CheA is the histidine kinase of bacterial chemotaxis, and the target here was its CheW-like domain from Cereibacter sphaeroides. The site spanned short helices, strands and loops, mixing hydrophobic patches with charged side chains.

Target sequence: VLDGMVVDVGGQTMVVPVSAIVETLRPRPADIHVLGSGDQVVAIRGSLVPIVDCGSIFGFRAPVRSYEESVLLLVETARQKLCALVVDTIHDQRQVVIKGLENGYGRIPGVAAATILGDGRIALIIAPEEAVDIGTS

The starting binder was an antibody Fv: VH: QVQLQQWGAGLLKPSETLSLTCAVYGGSFSGHYLSWIRQPPGKGLEWIGEINSEGITNYNPSLKSRVTMSVDTSKNQFSLKVSSVTAADTAVYFCARQRKRKNGEVVWGKGTTVTVSS VL: QSVLTQPPSASGTPGQRVSISCSGSSSKEGYPPVWWYQQLPGTAPKLLIFNAFKRPSGVPDRFSGSKSGTSASLAISGLRSEDEADYYCAAVDLASFTEVFGTGTKVTVL

Computed backbone of the complex, before any changes:
Amino acid sequence: VLDGMVVDVGGQTMVVPVSAIVETLRPRPADIHVLGSGDQVVAIRGSLVPIVDCGSIFGFRAPVRSYEESVLLLVETARQKLCALVVDTIHDQRQVVIKGLENGYGRIPGVAAATILGDGRIALIIAPEEAVDIGTS
Amino acid sequence: QVQLQQWGAGLLKPSETLSLTCAVYGGSFSGHYLSWIRQPPGKGLEWIGEINSEGITNYNPSLKSRVTMSVDTSKNQFSLKVSSVTAADTAVYFCARQRKRKNGEVVWGKGTTVTVSS
Amino acid sequence: QSVLTQPPSASGTPGQRVSISCSGSSSKEGYPPVWWYQQLPGTAPKLLIFNAFKRPSGVPDRFSGSKSGTSASLAISGLRSEDEADYYCAAVDLASFTEVFGTGTKVTVL
Repeated sequence: VLDGMVVDVGGQTMVVPVSAIVETLRPRPADIHVLGSGDQVVAIRGSLVPIVDCGSIFGFRAPVRSYEESVLLLVETARQKLCALVVDTIHDQRQVVIKGLENGYGRIPGVAAATILGDGRIALIIAPEEAVDIGTS
Repeated sequence: QVQLQQWGAGLLKPSETLSLTCAVYGGSFSGHYLSWIRQPPGKGLEWIGEINSEGITNYNPSLKSRVTMSVDTSKNQFSLKVSSVTAADTAVYFCARQRKRKNGEVVWGKGTTVTVSS
Repeated sequence: QSVLTQPPSASGTPGQRVSISCSGSSSKEGYPPVWWYQQLPGTAPKLLIFNAFKRPSGVPDRFSGSKSGTSASLAISGLRSEDEADYYCAAVDLASFTEVFGTGTKVTVL
């Protein structure tokens, strides 16, 4: 059983472990900065935090061009590194039952497991550290 | 550059066991899936299965009862066996190496033609 | 088990745009990431598109991927005679985490 935030990314239901989430936010355009490398960051309380677009890294949709309609999930990895994950919408927080870990683990980069929701939809559980590594490398 | 070379017996009689080997040059097994794919004459691609460097396998359910894959990390080789072959197993067999954490990195072998006589 | 369906053929004249669809048979599979492969006659497949939209290094930008709902597409713009080949989509079956190839599309350049 996992305490998770149920989100939508490009039409795919996903779950972000609540234990990794520091906060949720909708950024102002003024807080978004493009570095010389082309990488995007968000300013949060005086820190520049890398942005990782979940739709892009998983291939569920094209990268967003504007964050005005997006939600950012500020996550902290085990190495205490902060990152802002872009999701399309947040539905709710619930407990989910993890299923199917033994086969296919790592087959979809950044996905730790899957679960079946009460309505029969398959939800993919994000591995936050791996998703951050994919998005920032 | 990473290259895959594959070999094995190309002509079999029904009920024999197909056995193919693939060697990886210029790269490692760690952090990768090692897979076999086949293509019957004039038909499409069919994924057979995959194995990692630790020997953990995942097989196509329709073939699982007849398929065994293995890995020899000391030789940088992995192998496919398909038992109890029939004419339906006639195909070109490809090996491939795919990076676990980055889907854009895949390398294919050149293929081995296997014919099961009637 | 999931099936990825493609049209059996597509054609165009040099310089035109050709699109190939790839659709799953089950709505409960979600929206898995799709790879696209090109297979020239007598050769192994070559990866053109991964994660539905991205090109590996060395693949021309006239190859592009898109996705709408449960369907994915490969587009070839500026069609050339060397693009005559078989094209396959591929995806991971989300229920079993096994790989599935599409039925294949033969592209003919007229």

Binder residues are labelled HC (heavy chain) or LC (light chain), and unlabelled residues belong to the target. Numbering runs sequentially along each chain. All structures and binding changes came from computer predictions, with nothing measured. Each candidate added swaps to the best design so far, the incumbent.

## Candidate 1

The predicted affinity conferred by HC Ser53Pro, LC Val92Ile and LC Glu99Asp exceeded that of the starting design. The larger LC Ile92 still lay against Arg107 and Ile108, the shorter LC Asp99 kept the salt bridge to Arg107, and HC 53 made no lasting contact either way. A snugger fit around the arginine is plausible, but the unchanged contacts left the gain unexplained. All three swaps were kept.

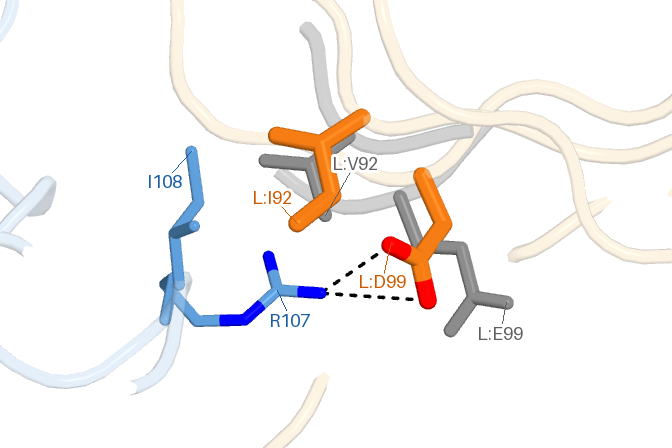
LC Val92Ile and LC Glu99Asp beside Arg107 and Ile108, with old side chains gray, new ones orange and target residues blue. In every panel, a dashed line is a polar contact in that particular model; a bond that most other predictions lack is treated as absent in the text.

## Candidate 2

Against CheA, the variant with LC Phe53Tyr, LC Asp93Glu and LC Ala95Phe was a far worse predicted binder than the incumbent. LC Phe53 had covered Gly59, Arg61 and Ala62, LC Ala95 had grazed Ile122, and LC Asp93 had lacked a steady partner. Every swap added bulk, but no reliable complex emerged to show whether crowding mattered.

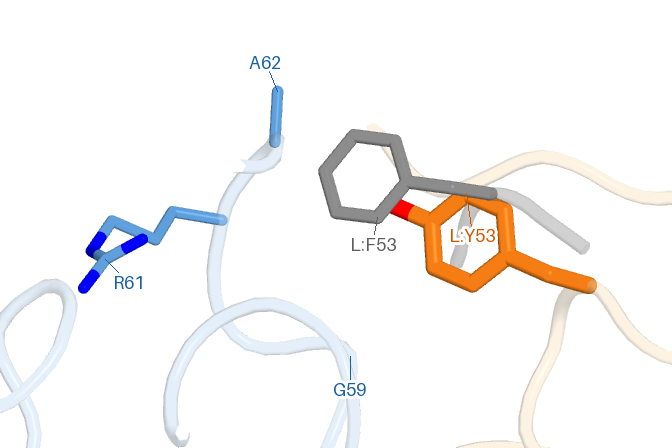
LC Phe53Tyr with Gly59, Arg61 and Ala62.

## Candidate 3

Modelled binding by the LC Gly30Gln, LC Pro32Ala and LC Ser96Asp variant far surpassed that of the incumbent. Where glycine had only brushed Gly11 and Gln12, LC Gln30 hydrogen-bonded to Gln12 and the backbone of Ile122, and also packed against Ile122. Glutamine offers reach and an amide that can both donate and accept hydrogen bonds, which probably suited these strands. LC Ala32 settled onto Phe60, which proline had scarcely met, while LC 96 stayed out of contact. All three swaps carried forward.

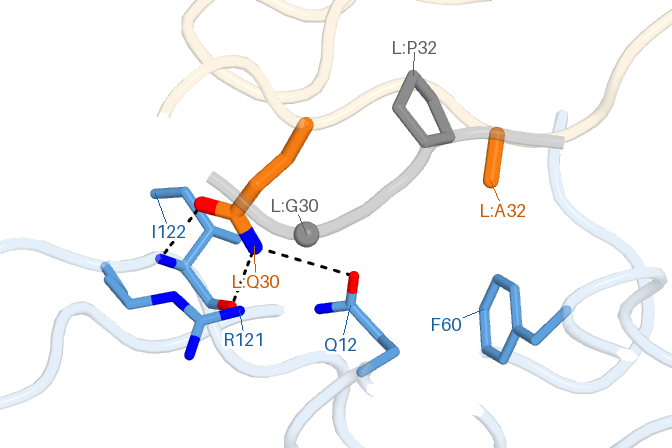
LC Gly30Gln and LC Pro32Ala with Gln12, Phe60, Arg121 and Ile122, the old binder overlaid on the new pose.

## Candidate 4

When HC Ile56Ser, LC Pro33Leu and LC Asn51Leu were applied, predicted binding went up. LC Leu51 traded a hydrogen bond to the Ile57 backbone for packing against Phe58 and Gly59, plausibly a better match for this nonpolar patch. LC Leu33 met Ile108 as proline had, the smaller HC Ser56 eased away from Asn103, and LC Phe97 picked up Ala114. This candidate became the incumbent.

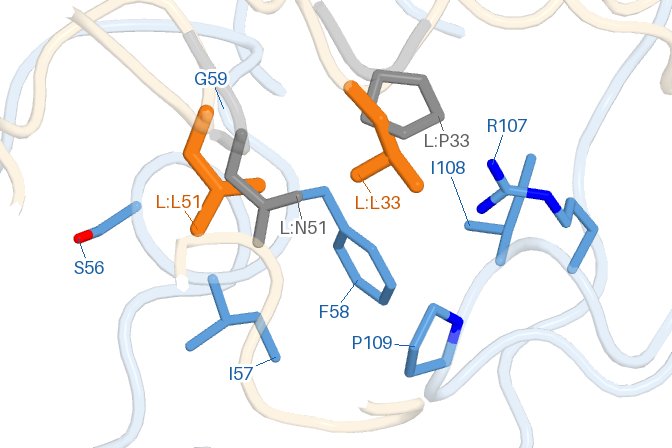
LC Asn51Leu and LC Pro33Leu with Ser56 to Gly59 and Arg107 to Pro109.

## Candidate 5

For HC Gln98Asp, HC Arg101Met and LC Phe53Leu, the computed binding verdict was unfavorable. HC 98 lost its hydrogen bond to Arg107. HC Met101 found hydrophobic company in Phe58, Pro109 and Ile134 but gave up the salt bridge to Glu130, and LC Leu53 held only Arg61. The pose shifted too, and the new packing apparently did not repay the losses.

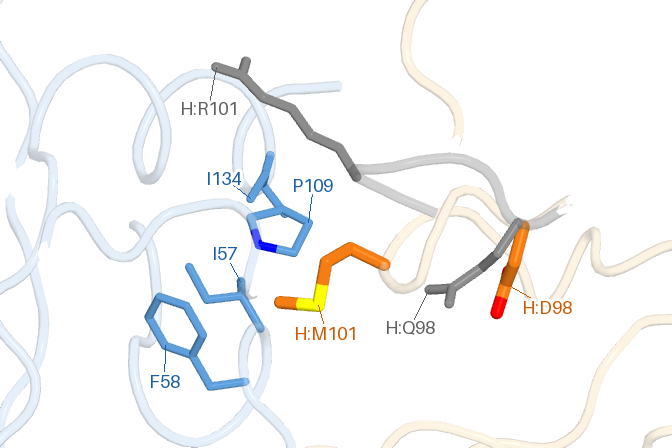
HC Arg101Met and HC Gln98Asp with Ile57, Phe58, Pro109 and Ile134, the old binder overlaid on the new pose.

## Candidate 6

The expected affinity with LC Lys28Asn, LC Gln30Asn and LC Ile92Leu fell far below the incumbent's. One methylene shorter than glutamine, LC Asn30 merely skimmed Gln12 and Ile122, suggesting that reach mattered. LC Leu92 kept Arg107 and added Ile108, but LC Phe97 lost Ile108 and LC Leu94 lost Leu124. LC 28 had no steady partner in either form.

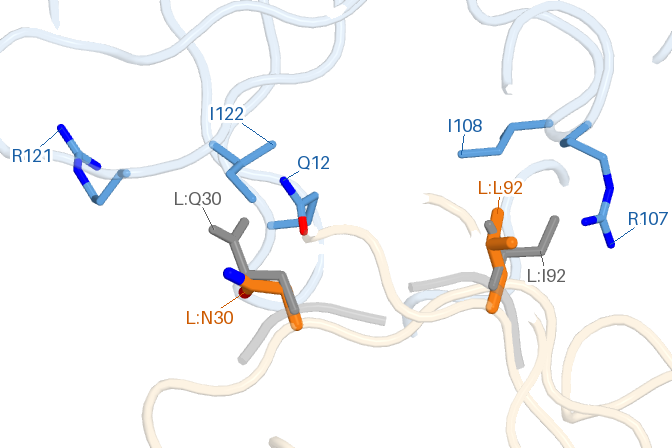
LC Gln30Asn and LC Ile92Leu with Gln12, Arg107, Ile108, Arg121 and Ile122.

## Candidate 7

The variant carrying HC Ser56Gln, LC Gln30Tyr and LC Leu51Gln was predicted to be a much poorer binder than the incumbent. The swaps lengthened a side chain near Asn103, replaced the amide serving Gln12 and Ile122 with a bulky ring, and made the partner of Phe58 polar. The binder could not be placed with confidence, so the cause stayed open.

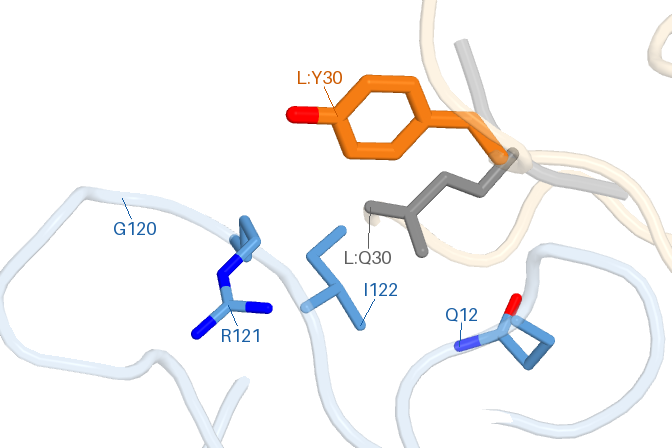
LC Gln30Tyr with Gln12, Gly120, Arg121 and Ile122.

## Candidate 8

Computed binding by the LC Gln30Lys, LC Phe53Tyr and LC Asp99Glu variant trailed that of the incumbent. LC Lys30 bonded to the Gly11 backbone in place of glutamine's hold on Gln12, Arg121 and Ile122. LC Tyr53 gained a hydrogen bond to the Ala62 backbone but left Gly59. Since LC Glu99 preserved the Arg107 salt bridge, the other two swaps were the likelier causes.

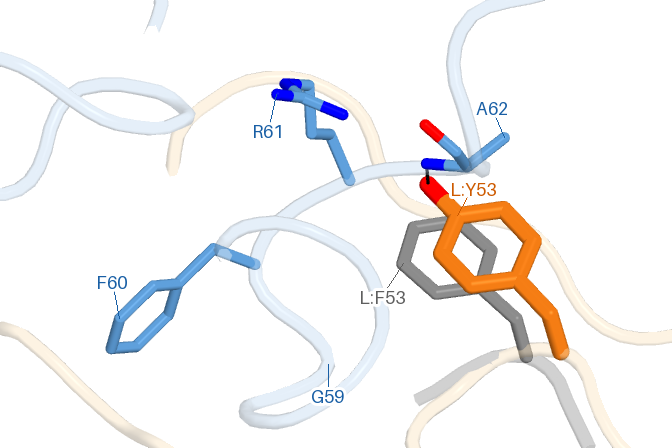
LC Phe53Tyr with Gly59, Phe60, Arg61 and Ala62.

## Candidate 9

With HC Phe29Leu, LC Gln30Asn and LC Asp93Glu applied, predicted binding dropped sharply. Neither HC 29 nor LC 93 engaged the target before or after. LC Asn30 lost glutamine's hydrogen bonds and only grazed Ile122, while LC Phe53 slipped off Arg61 and Ala62. Neighboring LC Glu29 reached Gly11 and Gln12, apparently without making up the difference.

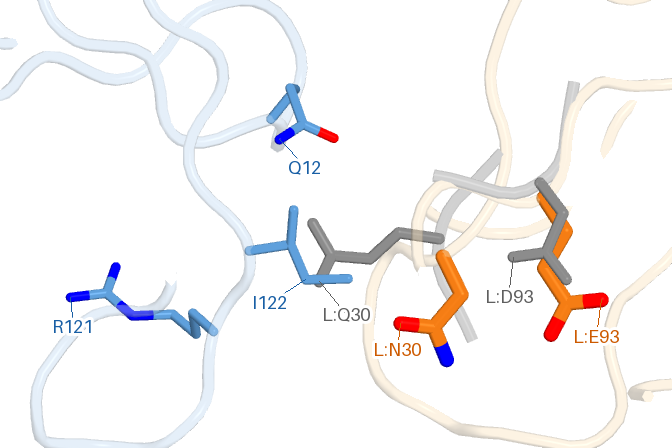
LC Gln30Asn and LC Asp93Glu with Gln12, Arg121 and Ile122.

## Candidate 10

For HC His32Tyr, LC Ile92Leu and LC Ala95Leu, the modelled verdict on binding was unfavorable. LC Leu95 turned a faint touch on Ile122 into packing and bonded to Lys99 through its backbone. LC Leu92 added Ile108, and HC 32 stayed clear of the target. These local gains may have cost more elsewhere, as LC Gln30 lost Gln12, LC Ala32 lost Phe60 and LC Phe53 lost Ala62.

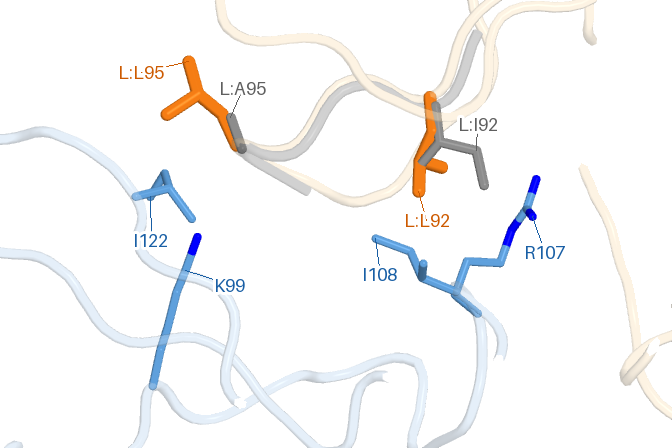
LC Ile92Leu and LC Ala95Leu with Lys99, Arg107, Ile108 and Ile122.

## Candidate 11

The predicted affinity conferred by HC Lys100Ser, LC Gln30Asn and LC Leu33Pro lagged far behind the incumbent's. This time LC Asn30 did bond to Gln12, but it let go of Arg121 and Ile122. LC Pro33 hardly reached Ile108, and LC Leu51 came off Phe58 and Gly59, pointing to a broad loss of packing. HC 100 remained a glancing neighbor of Pro109.

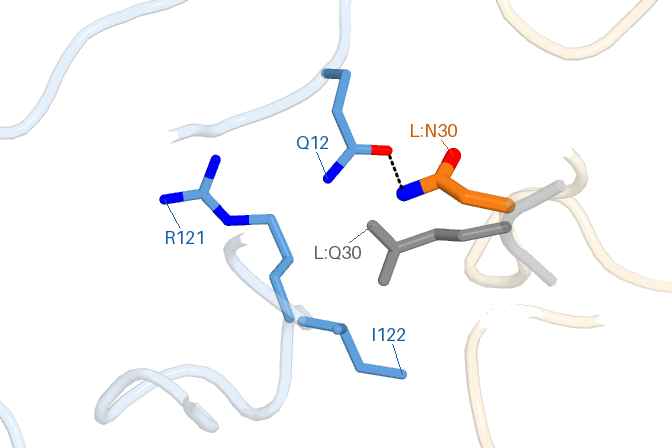
LC Gln30Asn with Gln12, Arg121 and Ile122.

## Candidate 12

The HC Asn58Leu, LC Ile92Gln and LC Phe97Val variant was about as good a predicted binder as the incumbent, which stayed in place. LC Val97 gave up the ring's contacts with Leu101, Ile108 and Ala114, keeping Tyr105 and adding Gly104. LC Gln92 exchanged packing on Arg107 for a bond to the Gly104 backbone, and HC Leu58 newly brushed Glu102 to Gly104. LC Gln30 lost Gln12 and Arg121, but new bonds from HC Arg101 to the Gly106 and Ile108 backbones may have compensated.

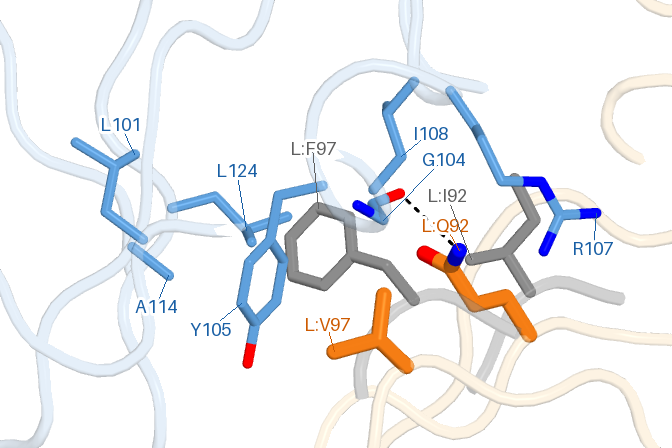
LC Phe97Val and LC Ile92Gln with Leu101, Gly104, Tyr105, Arg107, Ile108 and Ala114.

## Candidate 13

Expected binding by the HC Phe29Leu, HC Lys100Ser and LC Gln30Asn variant fell far short of the incumbent's. The two HC positions had made little or no contact, so suspicion fell on shortening the glutamine that held Gln12 and Ile122. No trustworthy pose was available to check this.

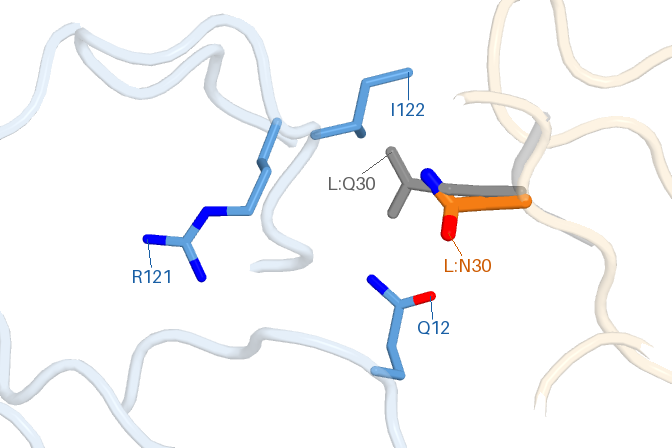
LC Gln30Asn beside Gln12, Arg121 and Ile122.

## Candidate 14

Once HC Gln98Tyr, LC Gln30Phe and LC Phe53Tyr were introduced, computed binding went down steeply. LC Phe30 made no lasting contact, and HC Tyr98 lost the hydrogen bond to Arg107. LC Tyr53 spread onto Ser56 and Pro63 and bonded to the Gly55 and Arg61 backbones, but this apparently could not offset replacing two well-placed amides with rings.

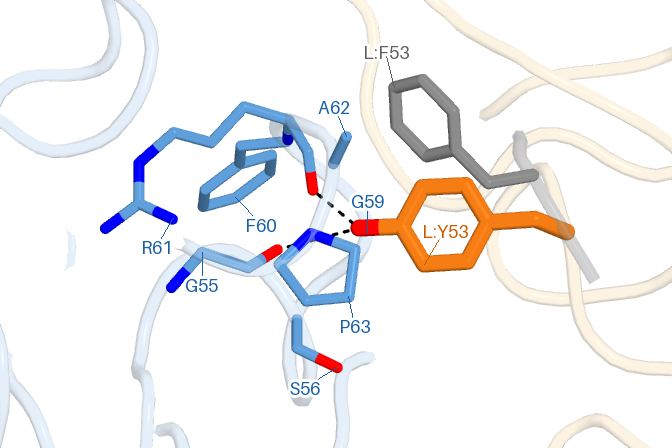
LC Phe53Tyr with Gly55, Ser56 and Gly59 to Pro63.

## Candidate 15

For HC Arg101Ser, LC Ser27Asp and LC Phe53Glu, the predicted binding verdict was strongly unfavorable. Short, neutral HC Ser101 touched Pro109 but surrendered Ile134 and the Glu130 salt bridge. LC Glu53 kept only Ala62 and formed no salt bridge with Arg61, suggesting that this loop preferred a flat ring to an opposite charge. LC Asp27 gained a bond to Arg121, though through its backbone.

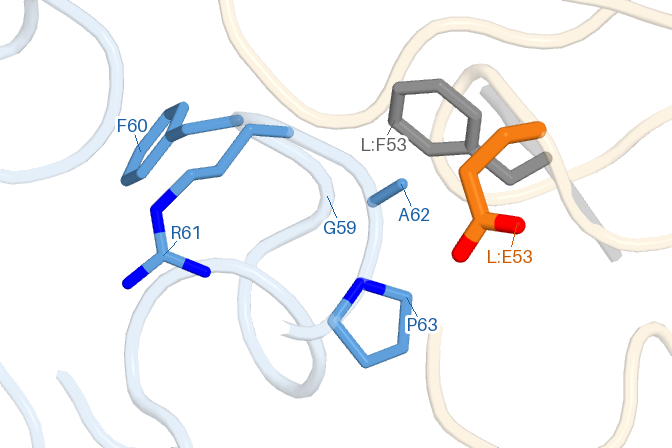
LC Phe53Glu with Gly59 to Pro63.

## Candidate 16

The modelled affinity with HC Asn52Asp, LC Gln30Asn and LC Leu51Asn trailed the incumbent's by a wide margin. LC Asn51 returned to the Ile57 backbone at the expense of packing on Phe58 and Gly59, and LC Asn30 had no steady contact. HC 52 remained off the interface, so undoing those earlier LC contacts was the likely cause.

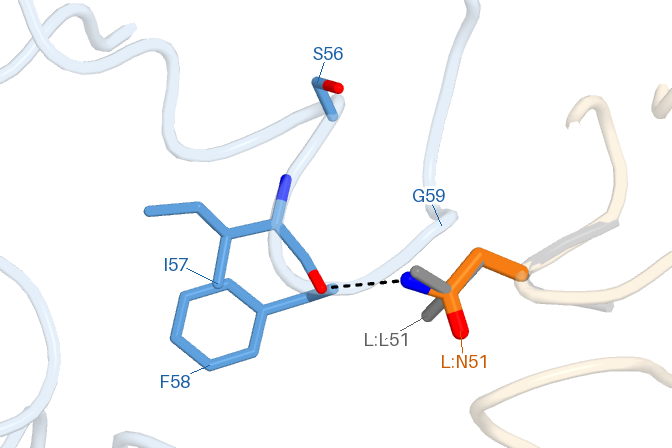
LC Leu51Asn with Ser56, Ile57, Phe58 and Gly59.

## Candidate 17

Against CheA, the LC Gln30Asn, LC Ile92Leu and LC Ala95Lys variant was a worse predicted binder than the incumbent. LC Asn30 again lacked glutamine's hydrogen bonds, and LC Leu51 left Phe58 and Gly59. The longer LC Lys95 rested on Ile122 and LC Leu92 added Ile108, but the extra packing seemed insufficient.

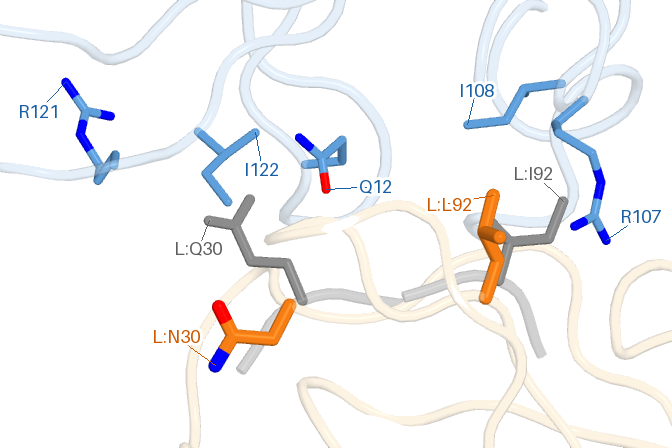
LC Gln30Asn and LC Ile92Leu beside Gln12, Arg107, Ile108, Arg121 and Ile122.

## Candidate 18

Predicted binding by the HC Gln98Asp, LC Phe53Thr and LC Asp99Gln variant was far weaker than the incumbent's. The swaps altered both a hydrogen-bond partner and a salt-bridge partner of Arg107, and removed the ring covering Gly59, Arg61 and Ala62. Moving the acid between chains may have left Arg107 poorly matched, but the pose was too uncertain to tell.

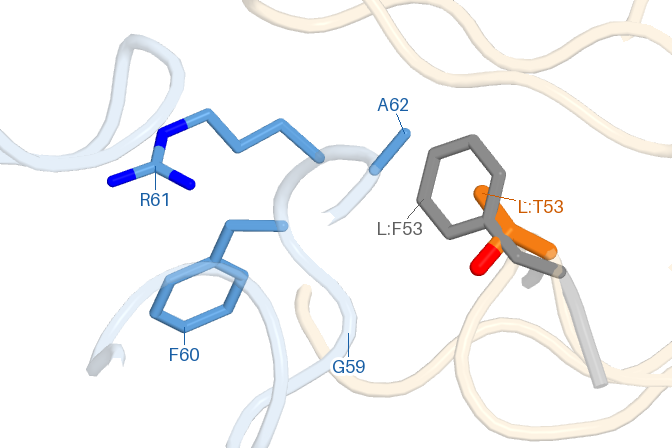
LC Phe53Thr with Gly59, Phe60, Arg61 and Ala62.

## Candidate 19

When HC Tyr33Leu, LC Leu51Asn and LC Phe53Tyr were applied, expected binding fell a long way. HC Leu33 packed against Tyr105 and Arg107 but lost tyrosine's bond to the Gly106 backbone. LC Asn51 again traded packing for the Ile57 backbone, and LC Tyr53 bonded to the Ala62 backbone while leaving Gly59. LC Gln30 also lost Gln12 and Arg121, so the damage was probably shared.

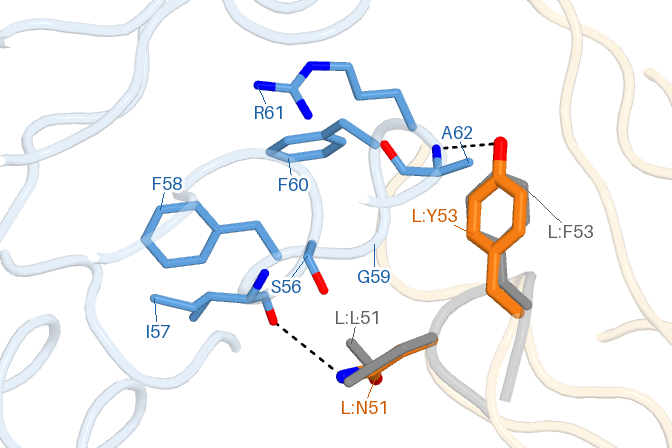
LC Phe53Tyr and LC Leu51Asn with Ser56 to Ala62.

## The final design and its lessons

The best design was candidate 4, predicted to bind far better than the start, with a confidently modelled interface. It carried HC Ser53Pro and HC Ile56Ser, plus the LC swaps Gly30Gln, Pro32Ala, Pro33Leu, Asn51Leu, Val92Ile, Ser96Asp and Glu99Asp.

Final sequence: VH: QVQLQQWGAGLLKPSETLSLTCAVYGGSFSGHYLSWIRQPPGKGLEWIGEINPEGSTNYNPSLKSRVTMSVDTSKNQFSLKVSSVTAADTAVYFCARQRKRKNGEVVWGKGTTVTVSS VL: QSVLTQPPSASGTPGQRVSISCSGSSSKEQYALVWWYQQLPGTAPKLLIFLAFKRPSGVPDRFSGSKSGTSASLAISGLRSEDEADYYCAAIDLADFTDVFGTGTKVTVL

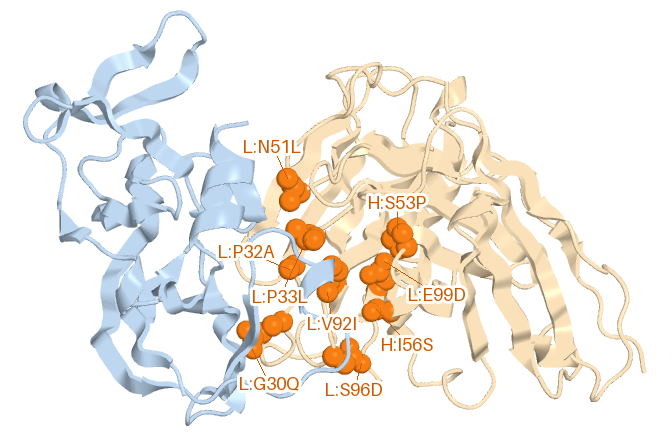
The final complex, with the target pale blue, the binder pale orange and side chains that differ from the start as orange spheres.

Because swaps always came in groups, the preferences at single positions are inferences. Around Arg107, the predictions favored acids at HC 50 and LC 99, a hydrogen-bonding glutamine at HC 98 and tyrosine at HC 33. They also favored arginine at HC 101, whose length and charge suited Glu130.

On the LC side, they favored glutamine at LC 30, long enough to span Gln12 and Ile122. The stretch from Phe58 to Ala62 was best served by nonpolar partners: alanine at LC 32, leucine at LC 51 and phenylalanine at LC 53. LC Leu33 covered Ile108 and LC Leu94 covered Ile122 and Leu124. LC Ile92 and LC Phe97 added packing, though one candidate replaced both at little predicted cost.

The predictions argued against shorter, charged or aromatic side chains at LC 30, polar ones at LC 51, and removing the charges facing Arg107 and Glu130. Every candidate that replaced LC Phe53, even with tyrosine, also fell behind. Above all, they favored keeping these patches engaged together, since a new contact in one place seldom made up for those lost elsewhere.